The starting design was a 64-residue helical minibinder modelled against elongation factor 1-beta from an unclassified Candidatus Bathyarchaeota archaeon.

Target sequence: MAKVLASIKIFPADTSTDLSELKSKIEKKLPKDATIIASKEEPIAYGLVALIVNVAMPEEVSGKMDEVEEALKSTEGVSEIQVVNVTRV

Starting binder sequence: NRLERLFRLLSERQQEEFLEEFLEIFLEILPAEDEDSEEDAERAYETFFRINAEMLLEEFRARQ

Folding the sequences together gives this model.
């Protein structure tokens, strides 16, 4: 049974966003079978810092990636997301 | 490489702790053994390592 690893760049709504708090909010919104494996902060430009998350999820569940993306987009403090890479493990 | 340099900055105790944590995380996502060969497990490990190792090490270092 394979897993999918997705690297997703998350753009906070403004420069004052506490990225640790944002990550915690994201974790509460994610489906229970999706897990943040690792994360980092990446400066984008002009003082804005993105949160990059590596998320593991089951491959066999149809629509799981869409569900993860929607959970991230709907989290308070998230302006936009960009899926950087999707890889089967 | 950067991953190796960062790892070597850890004490021996920290290196051991990181490697245990890294393996635990990998084993939680490993596909079910009933369905996979050892060759598939090796490819899964290499993929997981390539995508996550540096980020996990940075998170570990930040907690030290």
């Amino acid at each position: 049974m394979a897993k999918v690893l997705a690297s997703i760049k998350i753009f906070p709504a403004d420069t004052s966003t506490d990225l640790s708090e944002l990550k915690s909010k994201i974790e509460k919104k994610l489906p229970k079978d999706a897990t943040i494996i690792a994360s980092k902060e990446e400066p984008i430009a002009y003082g804005l810092v993105a949160l990059i998350v590596n998320v593991a999820m089951p491959e066999e569940v149809s629509g799981k990636m869409d569900e993860v993306e929607e959970a991230l987009k709907s989290t308070e403090g998230v302006s936009e997301i960009q899926v950087v890479n999707v890889t089967r493990v | 490489n950067r991953l190796e340099r960062l790892f070597r900055l850890l004490s021996e105790r920290q290196q051991e702790e990181f490697l245990e944590e890294f393996l635990e995380i990998f084993l939680e996502i490993l596909p079910a053994e009933d369905e996979d060969s050892e060759e598939d497990a090796e490819r899964a490990y290499e993929t997981f390592f390539r995508i996550n190792a540096e980020m996990l090490l940075e998170e570990f270092r930040a907690r030290q």

Nothing was measured at the bench, so every structure and every effect on binding described here is a model's prediction.

The binder sat with its third helix across the target's β-strands. Along that helix, Ala44 lay against target Val89 and Phe48 against target Ile37. Binder Ile51 covered target Leu5 and Thr87, and its backbone hydrogen-bonded to target Asn54. Binder Asn52 also hydrogen-bonded to that asparagine while touching target Ile37. Farther along, binder Met55 reached across target Ala38, Ser39, Lys40 and Asn54, and binder Leu56 met target Ile37 and Ala38. Binder Glu59 rested on target Ala38, formed a salt bridge with target Lys23 and hydrogen-bonded to the backbone and side chain of target Ser39. Outside this helix, binder Ile25 in helix 2 touched target Ile37, and binder Pro31 in the following loop touched target Ala2.

Each step made one or more substitutions in the template, meaning the best design up to that point, and was judged against it. Substitutions always refer to the binder.

Step 1 was E42R. In the model, this variant looked like a far worse binder than the template. Binder Glu42, in helix 3, had no lasting contact with the target, yet with arginine there the binder could not be placed reliably. The contacts did not explain this. The charge reversal may have disturbed the electrostatics of the binder itself.

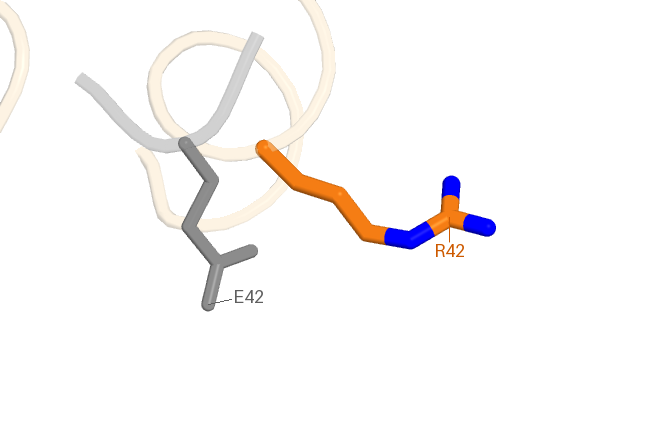
Close-up of E42R, with the old side chain in gray and the new one in orange; target residues, blue in these close-ups, are too distant to be drawn here. Dashes in these pictures mark polar contacts in a single prediction; the text follows the consensus of the predictions, so the two can differ.

Step 2, N1S, was predicted to leave binding about the same. Neither asparagine nor serine at the binder's N-terminus engaged the target, although binder Ile29 picked up a contact with target Lys3. Exchanging small polar residues at a chain end apparently mattered little, and the template was kept.

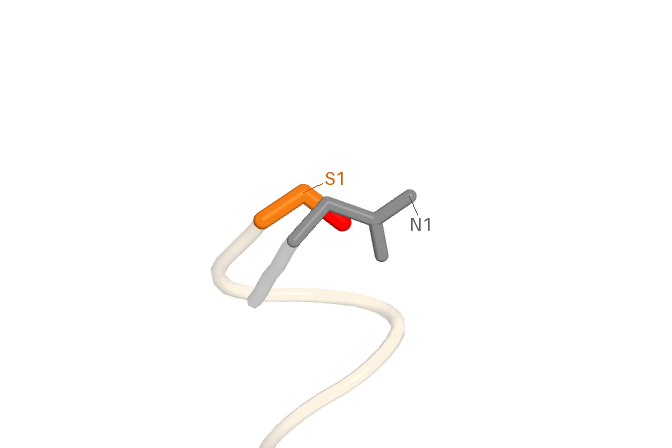
Close-up of N1S, with no target residue near enough to draw.

Carrying M55I in step 3, the binder was severely impaired in predicted binding relative to the template. Binder Met55 had stretched from helix 3 over target Ala38, Ser39, Lys40 and Asn54, whereas the isoleucine variant had no dependable docked position. Both residues are hydrophobic, but isoleucine is shorter and branches next to the backbone, so it probably could not follow the strand surface as the flexible methionine did.

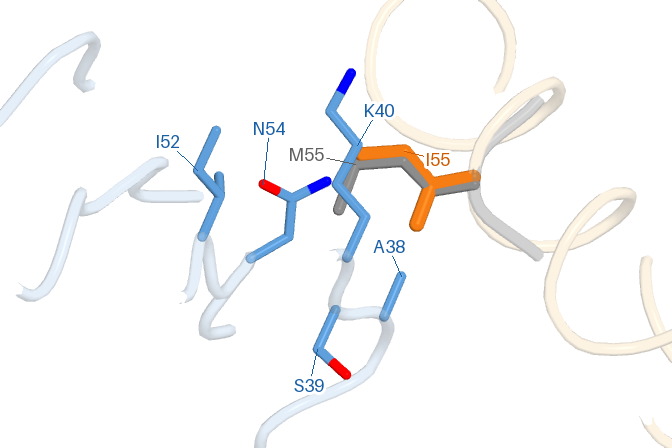
M55I beside target Ala38, Ser39, Lys40, Ile52 and Asn54.

Swapped into the template in step 4, T47Y+L56V greatly weakened modelled binding. In helix 3, binder Thr47 had only grazed target Thr87, Arg88 and Val89, while binder Leu56 had lain against target Ile37 and Ala38. The double variant gave no trustworthy complex. Tyrosine may have been too bulky for the edge of the interface, or valine too short to replace leucine, but the two effects could not be separated.

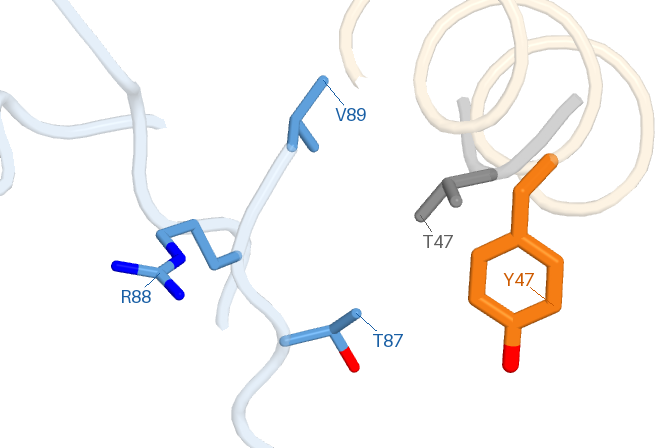
T47Y near target Thr87, Arg88 and Val89, with the variant laid onto the earlier design's pose.

For T47I in step 5, the model returned essentially unaltered binding. Isoleucine brushed target Thr87, Arg88 and Val89 just as threonine had. Both side chains are compact and β-branched, which suggested that this shape was acceptable and that the threonine hydroxyl was dispensable. The added hydrophobicity brought no clear gain, and the template retained Thr47.

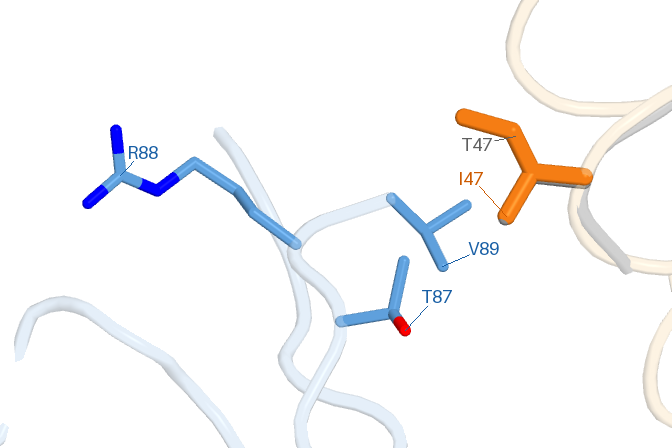
T47I beside target Thr87, Arg88 and Val89.

The E59D variant of step 6 looked, by prediction, like a much poorer binder than the template. Binder Glu59, late in helix 3, had paired with target Lys23, leaned on target Ala38 and hydrogen-bonded to target Ser39. With aspartate, the model found no convincing placement. Aspartate keeps the charge but is one methylene shorter and less favorable in a helix, so charge alone seemed insufficient here.

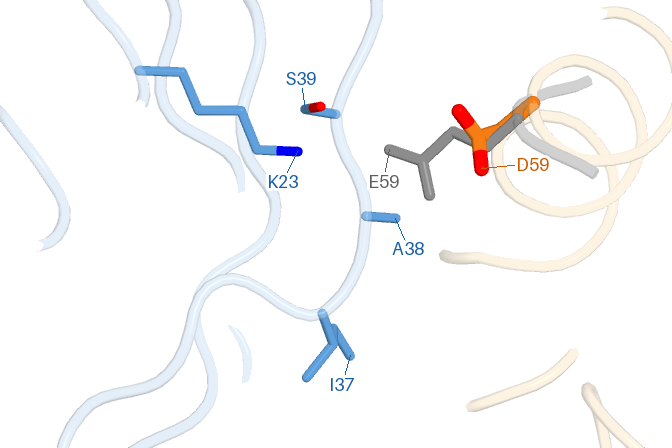
E59D with target Lys23, Ile37, Ala38 and Ser39.

In step 7, I29T+E59K was predicted to weaken binding sharply. Binder Ile29, in helix 2, had been in glancing contact with target Lys3, Leu5, Ile37 and Ala56, and binder Glu59 had held its polar contacts with target Lys23 and Ser39. The variant's position on the target was uncertain. Lysine would bring a positive charge near target Lys23 and could not accept hydrogen bonds as glutamate did, while threonine would put a hydroxyl beside a largely nonpolar patch. Either or both could have been responsible.

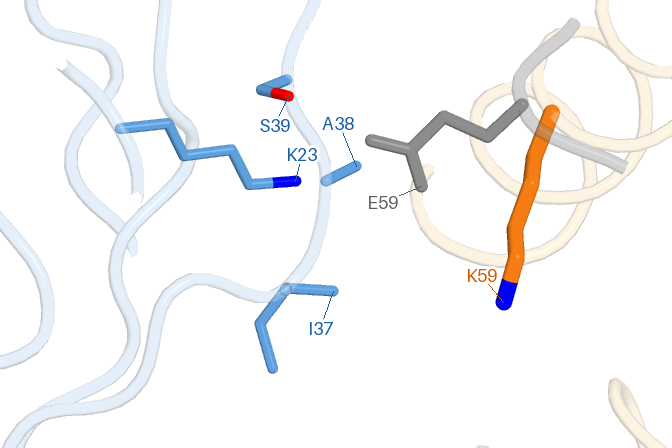
E59K near target Lys23, Ile37, Ala38 and Ser39, with the variant laid onto the earlier design's pose.

With T47R in step 8, the binder was expected to bind far less well than the template. The light touch of binder Thr47 on target Thr87, Arg88 and Val89 gave way to a complex that could not be modelled with confidence. A long cation beside target Arg88 may have been both crowded and repelled. A size limit would also fit the tolerance of isoleucine and the poor result for the pair containing tyrosine.

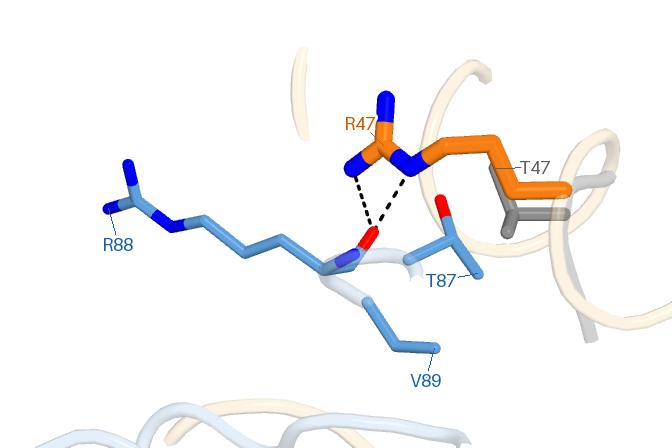
T47R beside target Thr87, Arg88 and Val89.

Introduced in step 9, L23R boosted predicted binding to the target. Neither leucine nor arginine at this helix 2 position held a contact with the target, and the differences appeared elsewhere. In the binder's loop, Leu30 now lay against target Lys3 and Val89, and Glu33 hydrogen-bonded to the backbone of target Met1. Meanwhile binder Ile25 eased away from target Ile37, binder Ala44 eased away from target Val89, and binder Glu59 lost its salt bridge to target Lys23. The effect seemed indirect, perhaps a shift in how helix 2 and the loop settled, and the salt bridge was apparently not essential. The L23R variant became the template.

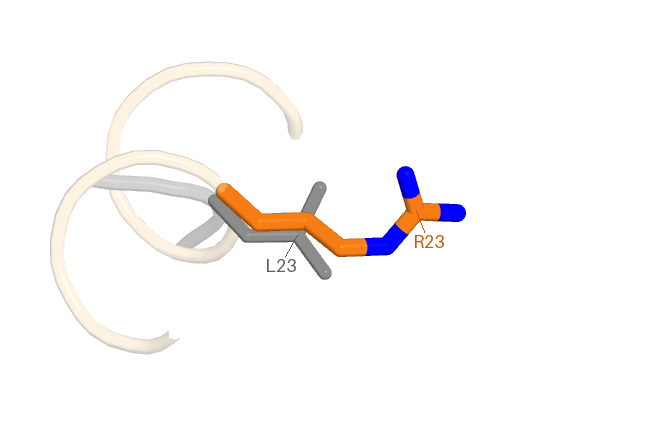
Close-up of L23R, with no target residue within drawing range.

For I25L+I29T in step 10, the model reported heavily impaired binding. In the template's helix 2, Ile25 only skimmed target Ile37, but Ile29 was now seated against target Thr35, Ile37 and Ala56. No reliable complex emerged after the substitutions. Loss of nonpolar surface at binder position 29 was a plausible cause, since both variants containing I29T fared badly, but that substitution was never tested alone.

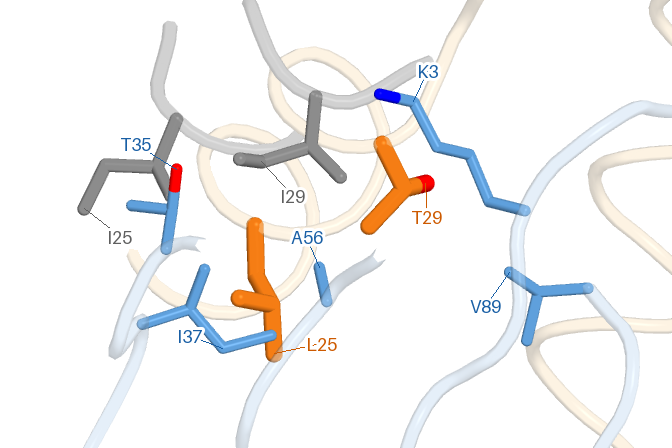
I25L+I29T with target Lys3, Thr35, Ile37, Ala56 and Val89.

The A44L variant of step 11 looked like a far weaker binder than the template in the model. Binder Ala44, in helix 3, had been just within reach of target Val89, and with leucine the docking became unreliable. The slight contact did not necessarily mean there was room to fill. A small side chain may be what let the helix lie close to the strands.

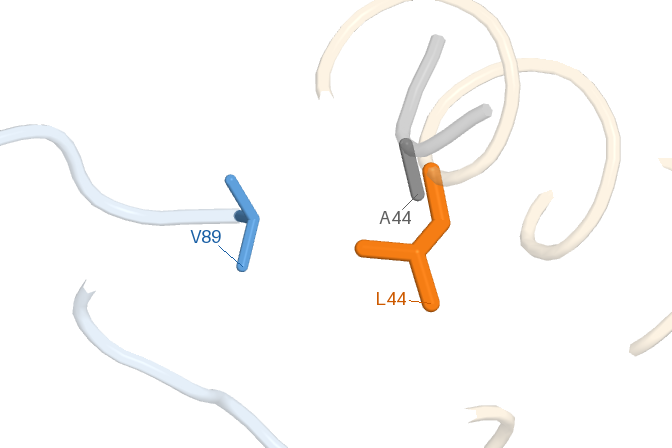
A44L beside target Val89.

In step 12, L30I was predicted to strengthen binding. Binder Leu30, in the loop, had contacted target Lys3 and Val89, while isoleucine kept only Val89. Binder Glu33 also lost its hydrogen bond and packing with target Met1. These losses did not account for an improvement, although the β-branched side chain may have favored a suitable loop conformation. L30I joined L23R in the template.

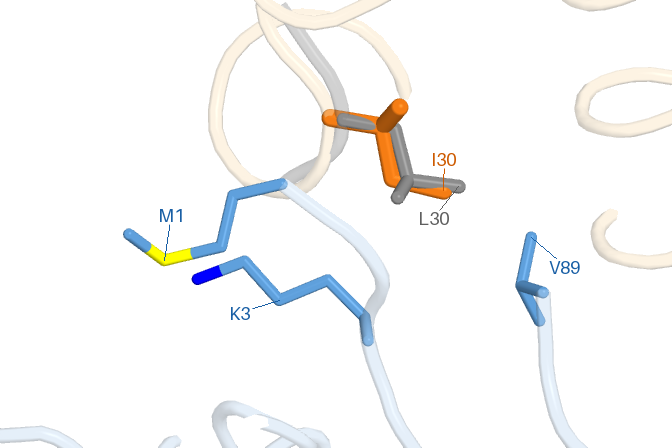
L30I with target Met1, Lys3 and Val89.

Carrying E16R in step 13, the binder fell far below the template in computed binding. Binder Glu16, in helix 2, had no persistent partner on the target, yet the arginine variant had no well-defined binding mode. As with E42R, the contacts offered no explanation, and a disturbed charge pattern within the binder was only a possibility.

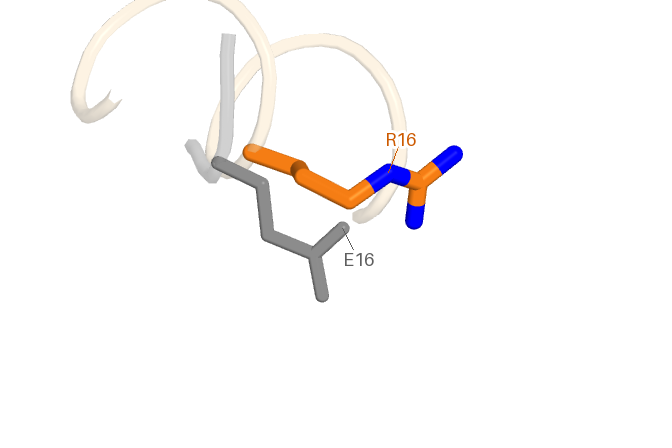
E16R with the variant laid onto the earlier design's pose and no target residue close enough to draw.

Placed in the template in step 14, E35H did not appreciably alter modelled binding. This loop position made no sustained target contact as either glutamate or histidine, so its negative charge appeared unnecessary. The substitution was not carried forward.

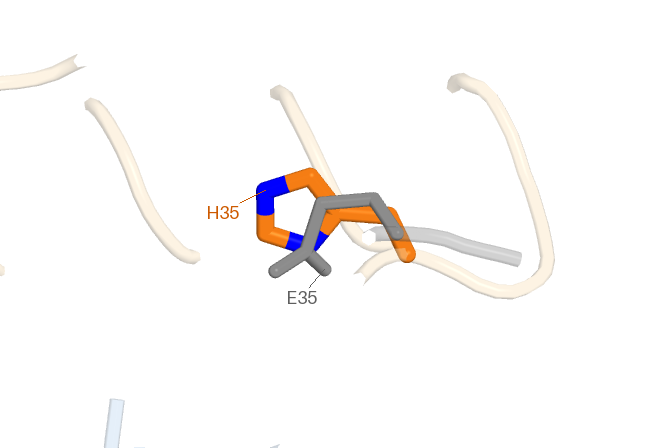
Close-up of E35H, with no target residue near enough to show.

For D34E+A41R in step 15, the model gave improved binding. Binder Asp34, in the loop, had shared a backbone-to-backbone hydrogen bond with target Met1, which glutamate did not keep. Instead, neighboring binder Glu33 again lay against target Met1 and hydrogen-bonded to its backbone. Binder position 41, in helix 3, had no steady partner as alanine or arginine, and binder Ile29 lost its contact with target Ala56. The loop may have found a better fit at the target's N-terminus, but neither substitution could be credited alone. Both entered the template.

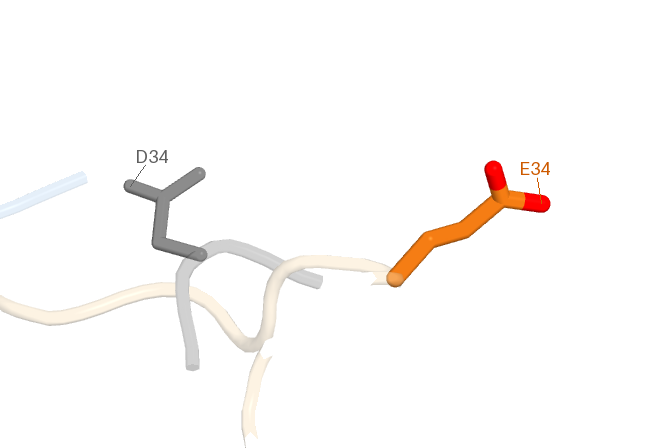
D34E with the old binder laid onto the new pose and no target residue close enough to draw.

The I30L variant of step 16 looked like neither a better nor a worse binder than the template in the prediction. Restoring leucine kept the contact with target Val89 and recovered the one with target Lys3, while binder Ile29 regained target Ala56. The extra contacts brought no clear benefit, and isoleucine's earlier advantage seemed to depend on the surrounding sequence. The template kept Ile30.

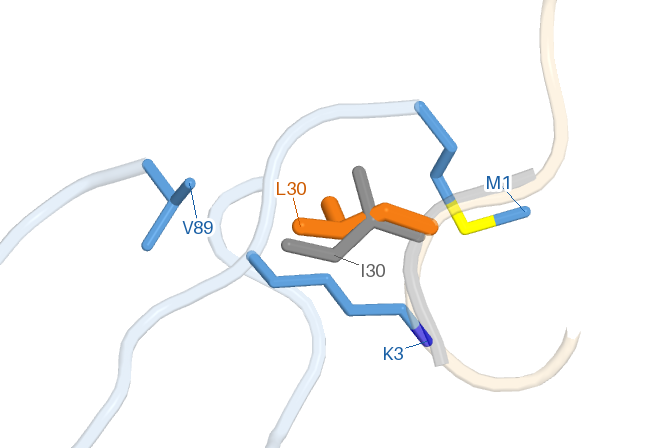
I30L with target Met1, Lys3 and Val89.

In step 17, M55I, now made in the updated template, was predicted to weaken binding. Binder Met55 had spanned target Ala38, Ser39, Lys40, Ile52 and Asn54. Isoleucine stayed on target Ala38, Ser39 and Lys40 but no longer reached Ile52 or Asn54. The penalty was milder than in step 3, and the missing contacts supported the inference that methionine's length mattered. The template was unchanged.

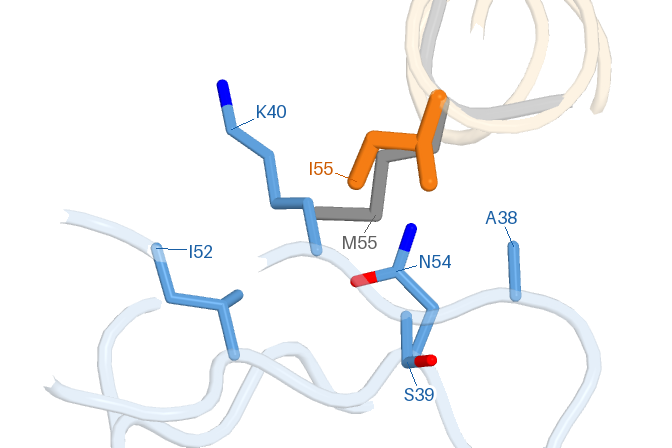
M55I with target Ala38, Ser39, Lys40, Ile52 and Asn54.

The best design overall was the template from step 15, carrying L23R+L30I+D34E+A41R. It was predicted to bind far better than the starting design, and its interface was modelled with confidence.

Final binder sequence: NRLERLFRLLSERQQEEFLEEFREIFLEIIPAEEEDSEEDRERAYETFFRINAEMLLEEFRARQ

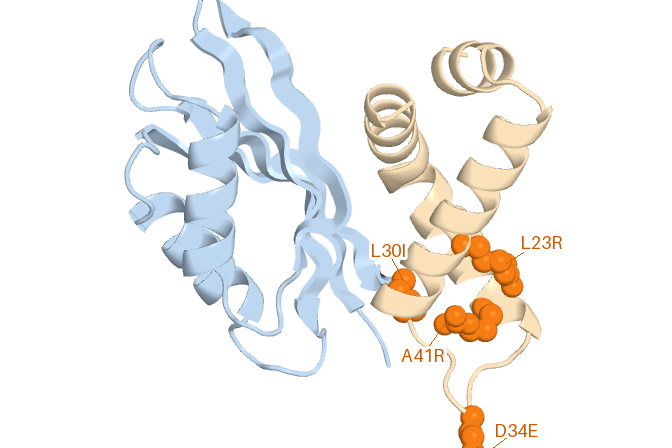
The whole final complex, with the target in pale blue, the binder in pale orange and the side chains that differ from the start as orange spheres.

Taken together, the predictions favored a binder that laid a largely hydrophobic helix face across the target's strands. In the final model, binder Phe48 supplied an aromatic ring against target Leu5 and Ile37, binder Ile51 an aliphatic group against target Leu5 and Thr87, and binder Leu56 another against target Ala38. Binder Asn52 and the backbone of Ile51 hydrogen-bonded to target Asn54. Binder positions 48, 51 and 52 were never varied, so their roles rested on contacts alone. The evidence was more direct for a long, flexible methionine at binder position 55, reaching target Ile52 and Asn54, and for glutamate over aspartate at 59, reaching the backbone of target Ser39.

Around that core, the predictions favored a small residue at binder position 44 and a compact one, threonine or isoleucine, at 47. They also favored keeping binder Ile29 against target Thr35 and Ile37, and isoleucine or leucine at binder position 30 against target Val89. Arg23 and the Glu34 and Arg41 pair helped the modelled binder without steady target contacts of their own. The changes to avoid were shorter side chains at binder positions 55 and 59, leucine at 44, and arginine at 47 or in place of Glu16 or Glu42, even though those glutamates lay outside the modelled interface.